Designing a minibinder against cytochrome b6

The starting binder covers a largely greasy, helical stretch at the N-terminus of its target, cytochrome b6 from Nostocales. Every structure and outcome here is computed, and none rests on a binding measurement.

Target sequence: MKRREFFQWVGLSLLASSLPIAFAALTSDDDTLASPAPNKAAKDWQKIGSVAQLDKNGQLLVENSPIGAVLVVGTSKKPKNLIAVRPNCTHQGCTVEWKSNQFACPCHGARFSDKGKVNNGPAEKPLRTYLAKIEAGSVFVKSV

Starting binder, a three-helix design of 76 residues: SIVAMLVEDYMEFLALMASQTDDADIDYFQERLRNFKRDAEKFLKEDYSEKEKEALRIMLREINFALRLFEEFKNQ

The two are predicted to dock like this:
Amino acid sequence: MKRREFFQWVGLSLLASSLPIAFAALTSDDDTLASPAPNKAAKDWQKIGSVAQLDKNGQLLVENSPIGAVLVVGTSKKPKNLIAVRPNCTHQGCTVEWKSNQFACPCHGARFSDKGKVNNGPAEKPLRTYLAKIEAGSVFVKSV
Amino acid sequence: SIVAMLVEDYMEFLALMASQTDDADIDYFQERLRNFKRDAEKFLKEDYSEKEKEALRIMLREINFALRLFEEFKNQ
């Protein structure tokens, strides 16, 4: 069996199980009337996406997170090296791109370090940064 | 809930697996399966609802089966 066929067969077979039905039961409207859950969401850490989404391209851009737009750079192979920023350029709000170990604004050429510090104008203020971690197969960020 | 988030992330991971080509990184997927297993086992020790525990048990049975299949595939 070829590697592609093996991976496709295993992935599809496990998805075609009772797990999606059990997942739907977790998210059903019946659970909205349950007693207060003992596992409140962490008040200071926010889930912004999955490790699968992050690892697909080595970055994860989320426009509508609970804390606004967030860009996380890195993969689950080096979770301590994750970089998380607010990706809105501080000059005029264009979304920055991760290139050549820095953030680059495509609109007017501003450059920012991996810690959000301005390397090149016209931007004059740093990007906001976040703490980032991977836990339980998900990517989390926290305001500093 | 955080259990629902873990189960959702696992299902997204299965979709990623199903989209692989002939250059798929076997070691990466095995390590991800081991990490999902560890997290699901941790959550089963905690005081979650029976619906949450049932989903975690199904997920663990799937992961254990998948890990066996990966080992057999590598040994061909």

Each trial alters the current lead, meaning the best binder so far, which at first is the starting design.

Trial 1. Does E8Q/L16G/Q20E/L69M compromise recognition of the target? Result: Yes, predicted recognition is compromised. Binder Glu8, Gln20 and Leu69 lie against target Phe23, Phe7 and Phe6/Trp9 respectively in the lead, but the variant has no reliable placement. Glycine may also destabilize the binder's first helix.

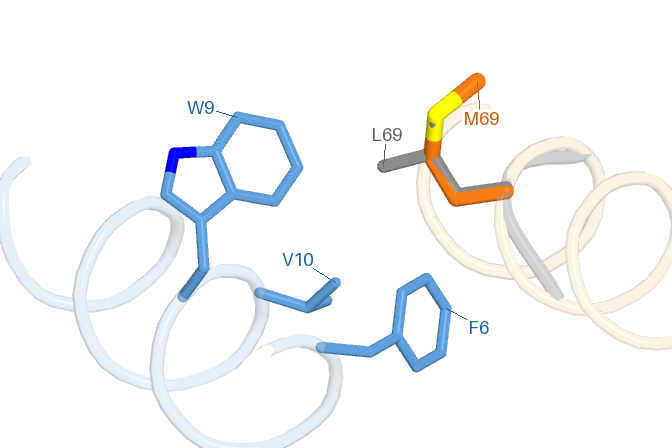
L69M overlaid on the earlier pose near Phe6, Trp9 and Val10, with the old side chain gray, the new one orange and target residues blue. Throughout, dashed lines are the polar contacts of just the one model drawn; only those that persist from model to model count as bonds in the text.

Trial 2. Rate M17F/D23W/A24W/R32W as a modification to the binder. Result: Harmful to predicted binding. Binder Met17 and Ala24 both rest on target Phe7 in the lead. Large aromatics may crowd this spot, though the variant's position is too uncertain to tell.

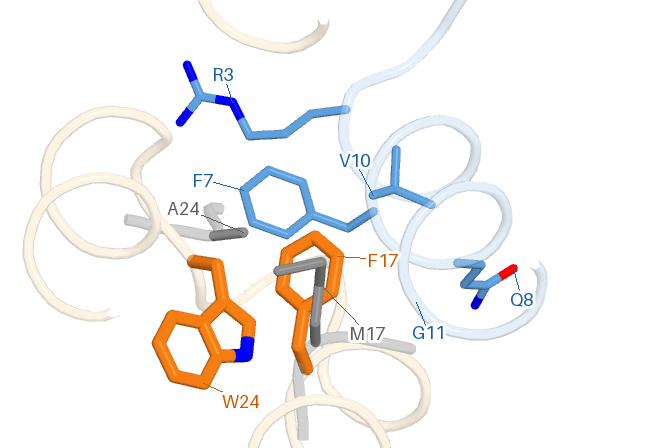
A24W and M17F overlaid on the earlier pose near target Arg3, Phe7 and Val10.

Trial 3. Describe the change in predicted affinity from A24S/R32L/F70I. Result: Predicted affinity falls. The lead's Ala24 bonds through its backbone to target Arg3, and its Phe70 meets target Phe6 and Phe7. No dependable complex emerges to show which substitution matters.

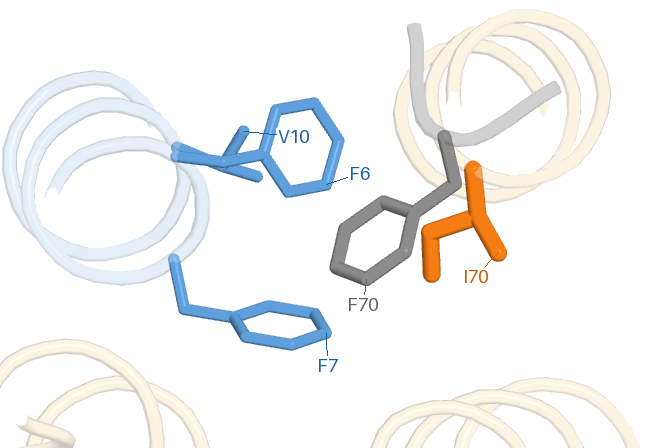
F70I beside target Phe6, Phe7 and Val10.

Trial 4. Does L14F/Y28R/F70V compromise recognition? Result: Yes, it is predicted to. Binder Leu14, which lies on target Leu14 and Leu15, grows bulkier, while binder Phe70 shrinks. Either could spoil the hydrophobic fit, but the variant's placement is unresolved.

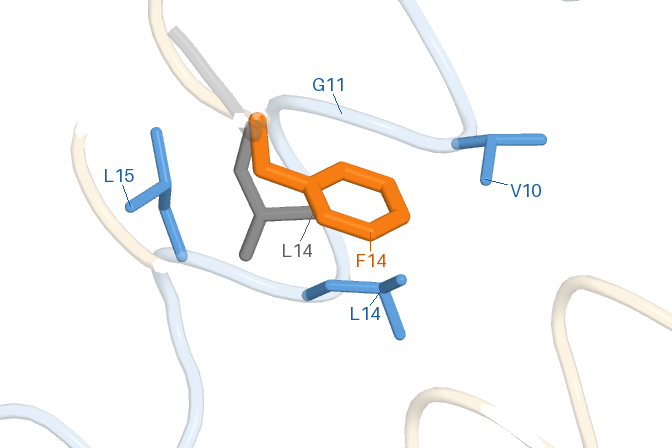
L14F overlaid on the earlier pose near target Leu14 and Leu15.

Trial 5. Rate D9N/D22E/F29Y as a modification. Result: Strongly beneficial in the prediction, so this becomes the current lead. Binder Asp9 only grazes target Lys47, whereas Asn9 hydrogen-bonds to target Ser138 and the backbone of Ala136 and Gly137. An amide can donate hydrogen bonds as a carboxylate cannot, which plausibly suits this loop. Binder Ile2 and Met5 join the same patch. Binder Tyr29 keeps the contact with target Phe7, while Glu22 gives up Asp22's bond to the target Arg4 backbone.

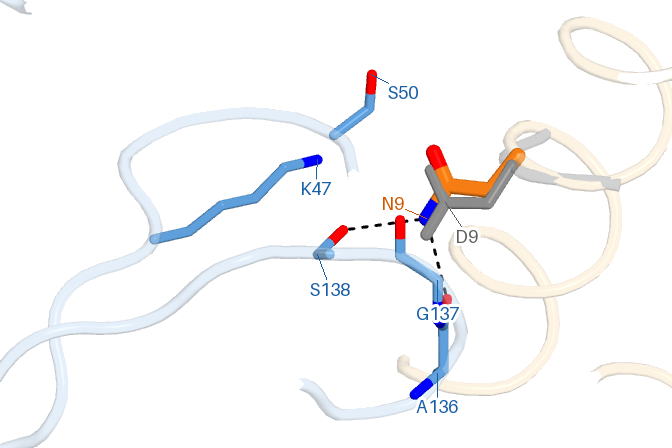
D9N beside target Ala136, Gly137 and Ser138.

Trial 6. Describe the change in predicted affinity from Y10F/Q20S/R32M/F73V. Result: Predicted affinity falls steeply. Binder Val73 keeps target Phe6 but loses Phe73's reach to Lys2 and Arg3, and binder Asp39 lets go of target Ala136. These losses apparently outweigh new contacts from binder Phe10 to target Leu19 and binder Ser20 to target Gln8. Binder Met32, like the arginine, touches target Val51.

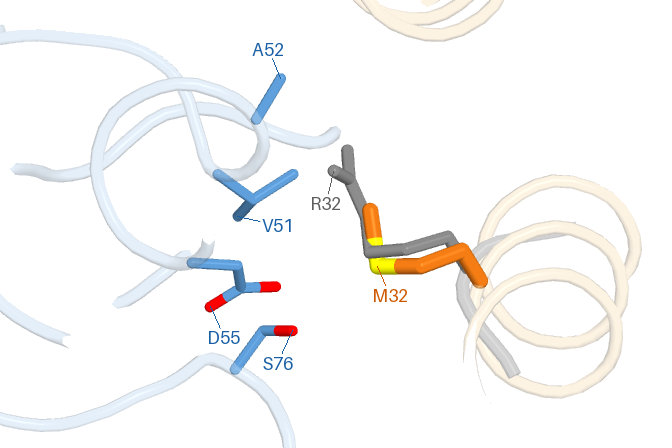
R32M beside target Val51, Ala52 and Asp55.

Trial 7. Does Q20A/A24S/I58F/F70I compromise recognition? Result: No, predicted recognition improves, and this becomes the current lead. Binder Phe58 lies against target Ser17 and Ser18, where isoleucine has no lasting contact. In the binder's loop, Ala20 meets target Phe7 and bonds through its backbone to Gln8, while the Ser24 backbone bonds to target Arg3. Binder Ile70 retains target Phe6 and Phe7. A24S and F70I also appear in trial 3, so their effect seems to depend on context.

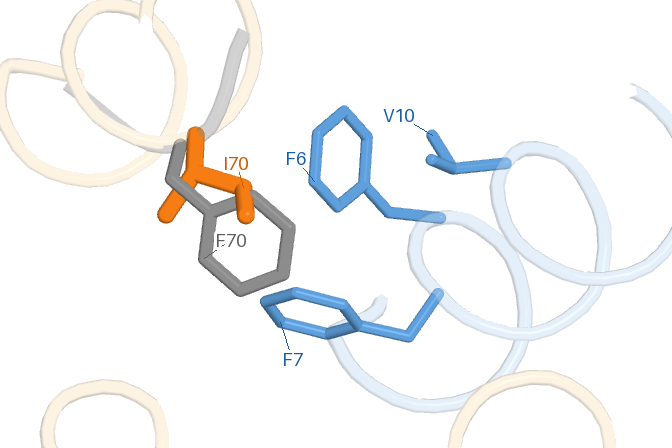
F70I beside target Phe6, Phe7 and Val10.

Trial 8. Rate E22M/D39P/F58Y/E62R as a modification. Result: Very harmful to predicted binding, with no trustworthy pose. In the current lead, Glu22 hydrogen-bonds to the backbone of target Arg3 and Arg4, and Asp39 to that of target Ala136. Neither replacement side chain can do likewise, and proline probably disturbs the second helix.

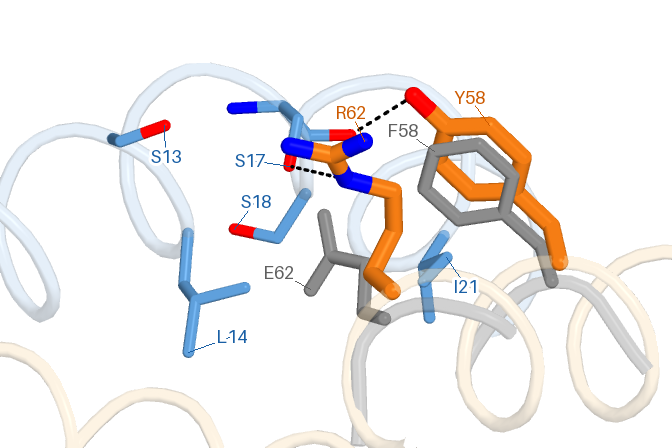
F58Y and E62R near target Leu14, Ser17 and Ser18.

Trial 9. Describe the change in predicted affinity from A4R/E12R/Y28H. Result: Predicted affinity drops sharply. The lead's Glu12 hydrogen-bonds to target Ser50, and its Tyr28 to target Asp55. Reversing one's charge and shortening the other may undo both bonds, though the variant cannot be placed with confidence.

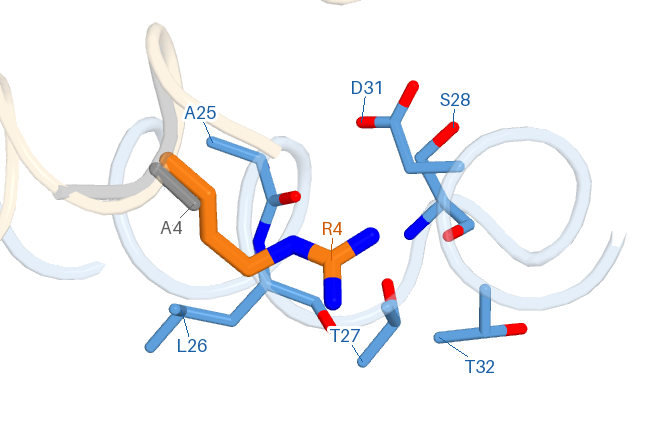
A4R overlaid on the earlier pose near target Leu26, Thr27 and Asp31.

Trial 10. Does T21S/R32E/D39E compromise recognition? Result: Yes, severely, according to the prediction. Binder Glu32 gains a hydrogen bond to target Ser76 but brings negative charge close to target Asp55, a likely source of repulsion. The salt bridge from binder Lys42 to target Glu135 disappears, although one forms from binder Asp25 to target Lys77. Binder Glu39 preserves the bond to target Ala136.

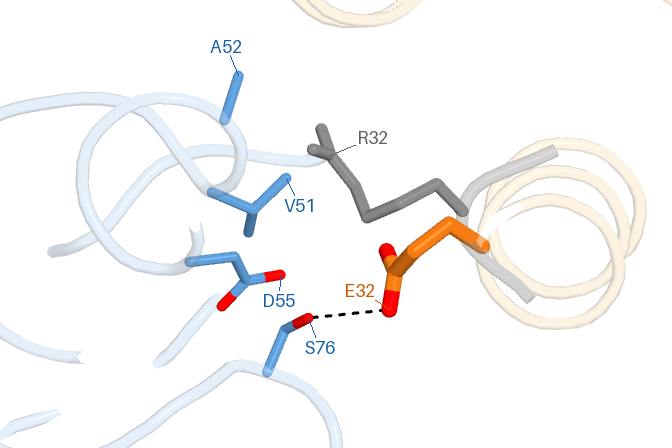
R32E beside target Val51, Asp55 and Ser76.

Trial 11. Rate N9Q/R32G/F58Y as a modification. Result: Very harmful to predicted binding. No credible pose is found. Glutamine may be too long to reproduce binder Asn9's bonds around target Gly137, and glycine removes the side chain that touches target Val51.

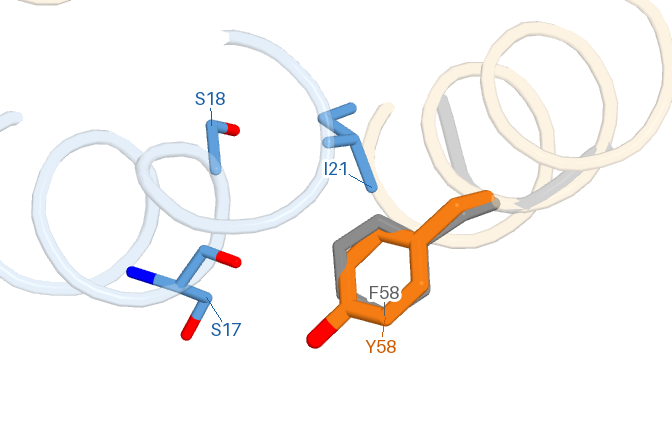
F58Y overlaid on the earlier pose near target Ser17, Ser18 and Ile21.

Trial 12. Describe the change in predicted affinity from Y10F/E22M/F73L. Result: Predicted affinity falls. Binder Met22 has none of Glu22's hold on target Lys2, Arg3 and Arg4, and binder Leu73 merely brushes target Arg3 and Phe6. Binder Ser24 and Ile26 also lose target Arg3, suggesting that this whole end loosens.

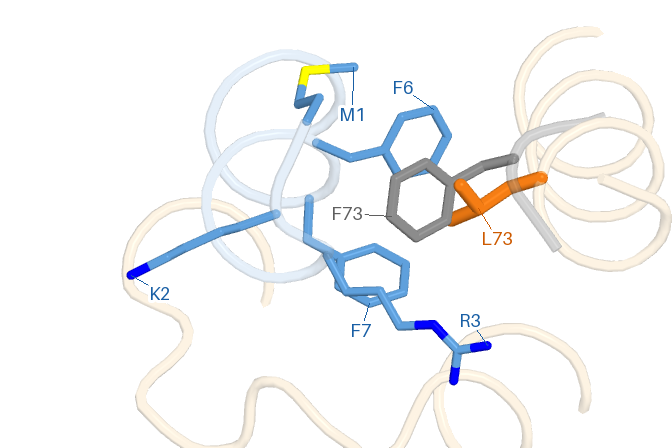
F73L beside target Lys2, Arg3 and Phe6.

Trial 13. Does E12L/M17K/E22A/E52Q compromise recognition? Result: Yes, predicted recognition suffers greatly, and the binder's position becomes uncertain. The hydrogen-bonding carboxylates of binder Glu12 and Glu22 are removed. Lysine also puts a charge where binder Met17 meets target Phe7 and Val10, probably a poor match for those nonpolar residues.

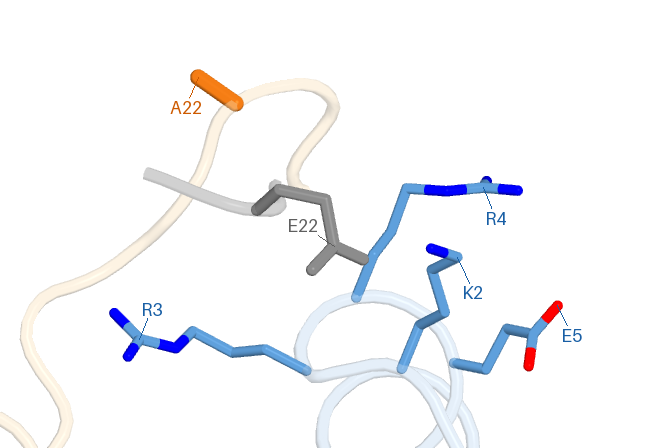
E22A overlaid on the earlier pose near target Lys2, Arg3 and Arg4.

Trial 14. Rate N9E/E12Y/A18T/F58H as a modification. Result: Very harmful to predicted binding. Binder Glu9 forms a salt bridge with target Lys47 but forfeits Asn9's hydrogen bonds, and binder Tyr12 loses the bond to target Ser50. New bonds from binder Thr18 to target Gln8 and binder His58 to target Ser17 apparently fail to compensate.

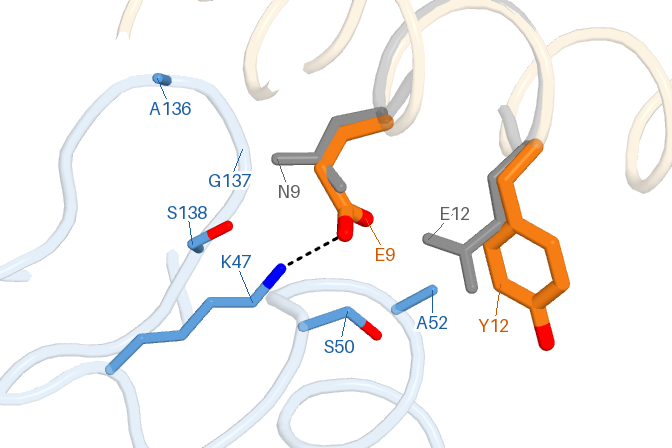
N9E and E12Y near target Lys47, Ser50, Gly137 and Ser138.

Trial 15. Describe the change in predicted affinity from E22D/E52R/L69I/I70Y. Result: Predicted affinity falls. Binder Asp22 keeps the charge but only skims target Arg4, perhaps being too short in this arrangement, and binder Ser24 and Ile26 lose target Arg3. Binder Arg52 gains a salt bridge with target Asp31. Binder Ile69 and Tyr70 both reach target Val10, the former leaving Trp9.

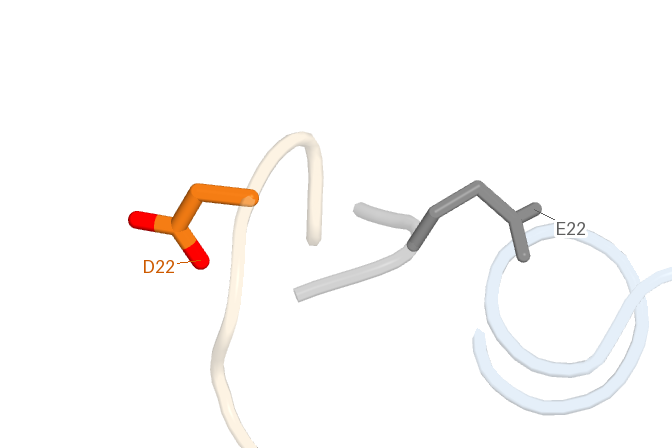
E22D with the old binder overlaid on the new pose, and no target residue near enough to draw.

Trial 16. Does L14A/A20M/S24A/F58I compromise recognition? Result: Yes, predicted recognition weakens. Binder Ala14, Met20 and Ala24 keep their predecessors' partners, while binder Ile58 trades target Ser17 and Ser18 for Ile21. Binder Met11 loses target Leu15, and binder Glu22 loses target Lys2 and its bond to Arg3. The smaller side chains at 14 and 58 may fill the interface less well.

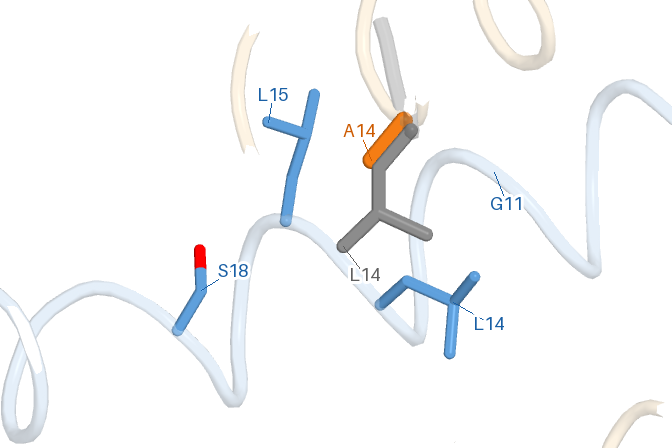
L14A beside target Gly11, Leu14 and Leu15.

The best design overall comes from trial 7 and carries D9N/Q20A/D22E/A24S/F29Y/I58F/F70I. It is predicted to bind far better than the start, with a confidently modelled interface.

Final binder: SIVAMLVENYMEFLALMASATEDSDIDYYQERLRNFKRDAEKFLKEDYSEKEKEALRFMLREINFALRLIEEFKNQ

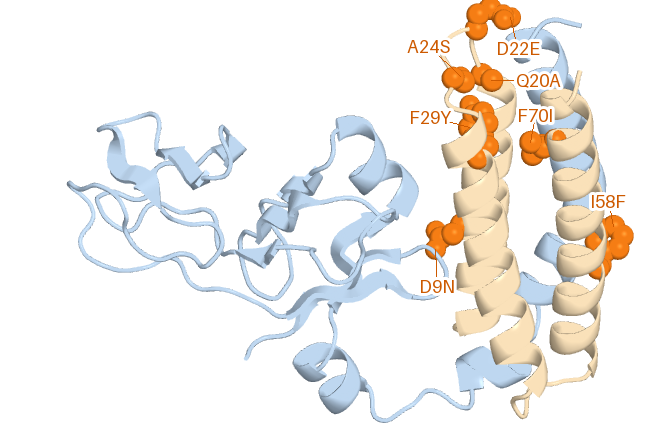
The final complex, with the target pale blue, the binder pale orange and side chains that differ from the start as orange spheres.

What does this target want from a binder? Since substitutions always come in groups, each preference is an inference. Along the target's N-terminal helix, from Phe6 to Leu19, the predictions favor nonpolar or aromatic side chains at binder positions 11, 14, 17, 29, 58, 69, 70 and 73, with small residues at 18 and 20. Near target Lys2 to Arg4, they favor the reach of binder Glu22 and Phe73.

On the second patch, they favor polar partners: binder Asn9 for target Ala136 to Ser138, Glu12 for Ser50, Tyr28 for Asp55, Asp39 for the Ala136 backbone and Lys42 for Glu135. They disfavor designs with an acid at binder position 32, a charge at 17, a smaller residue at 73, glycine or proline within the helices, or a replacement for Asn9 or Glu22, even when new contacts appear elsewhere.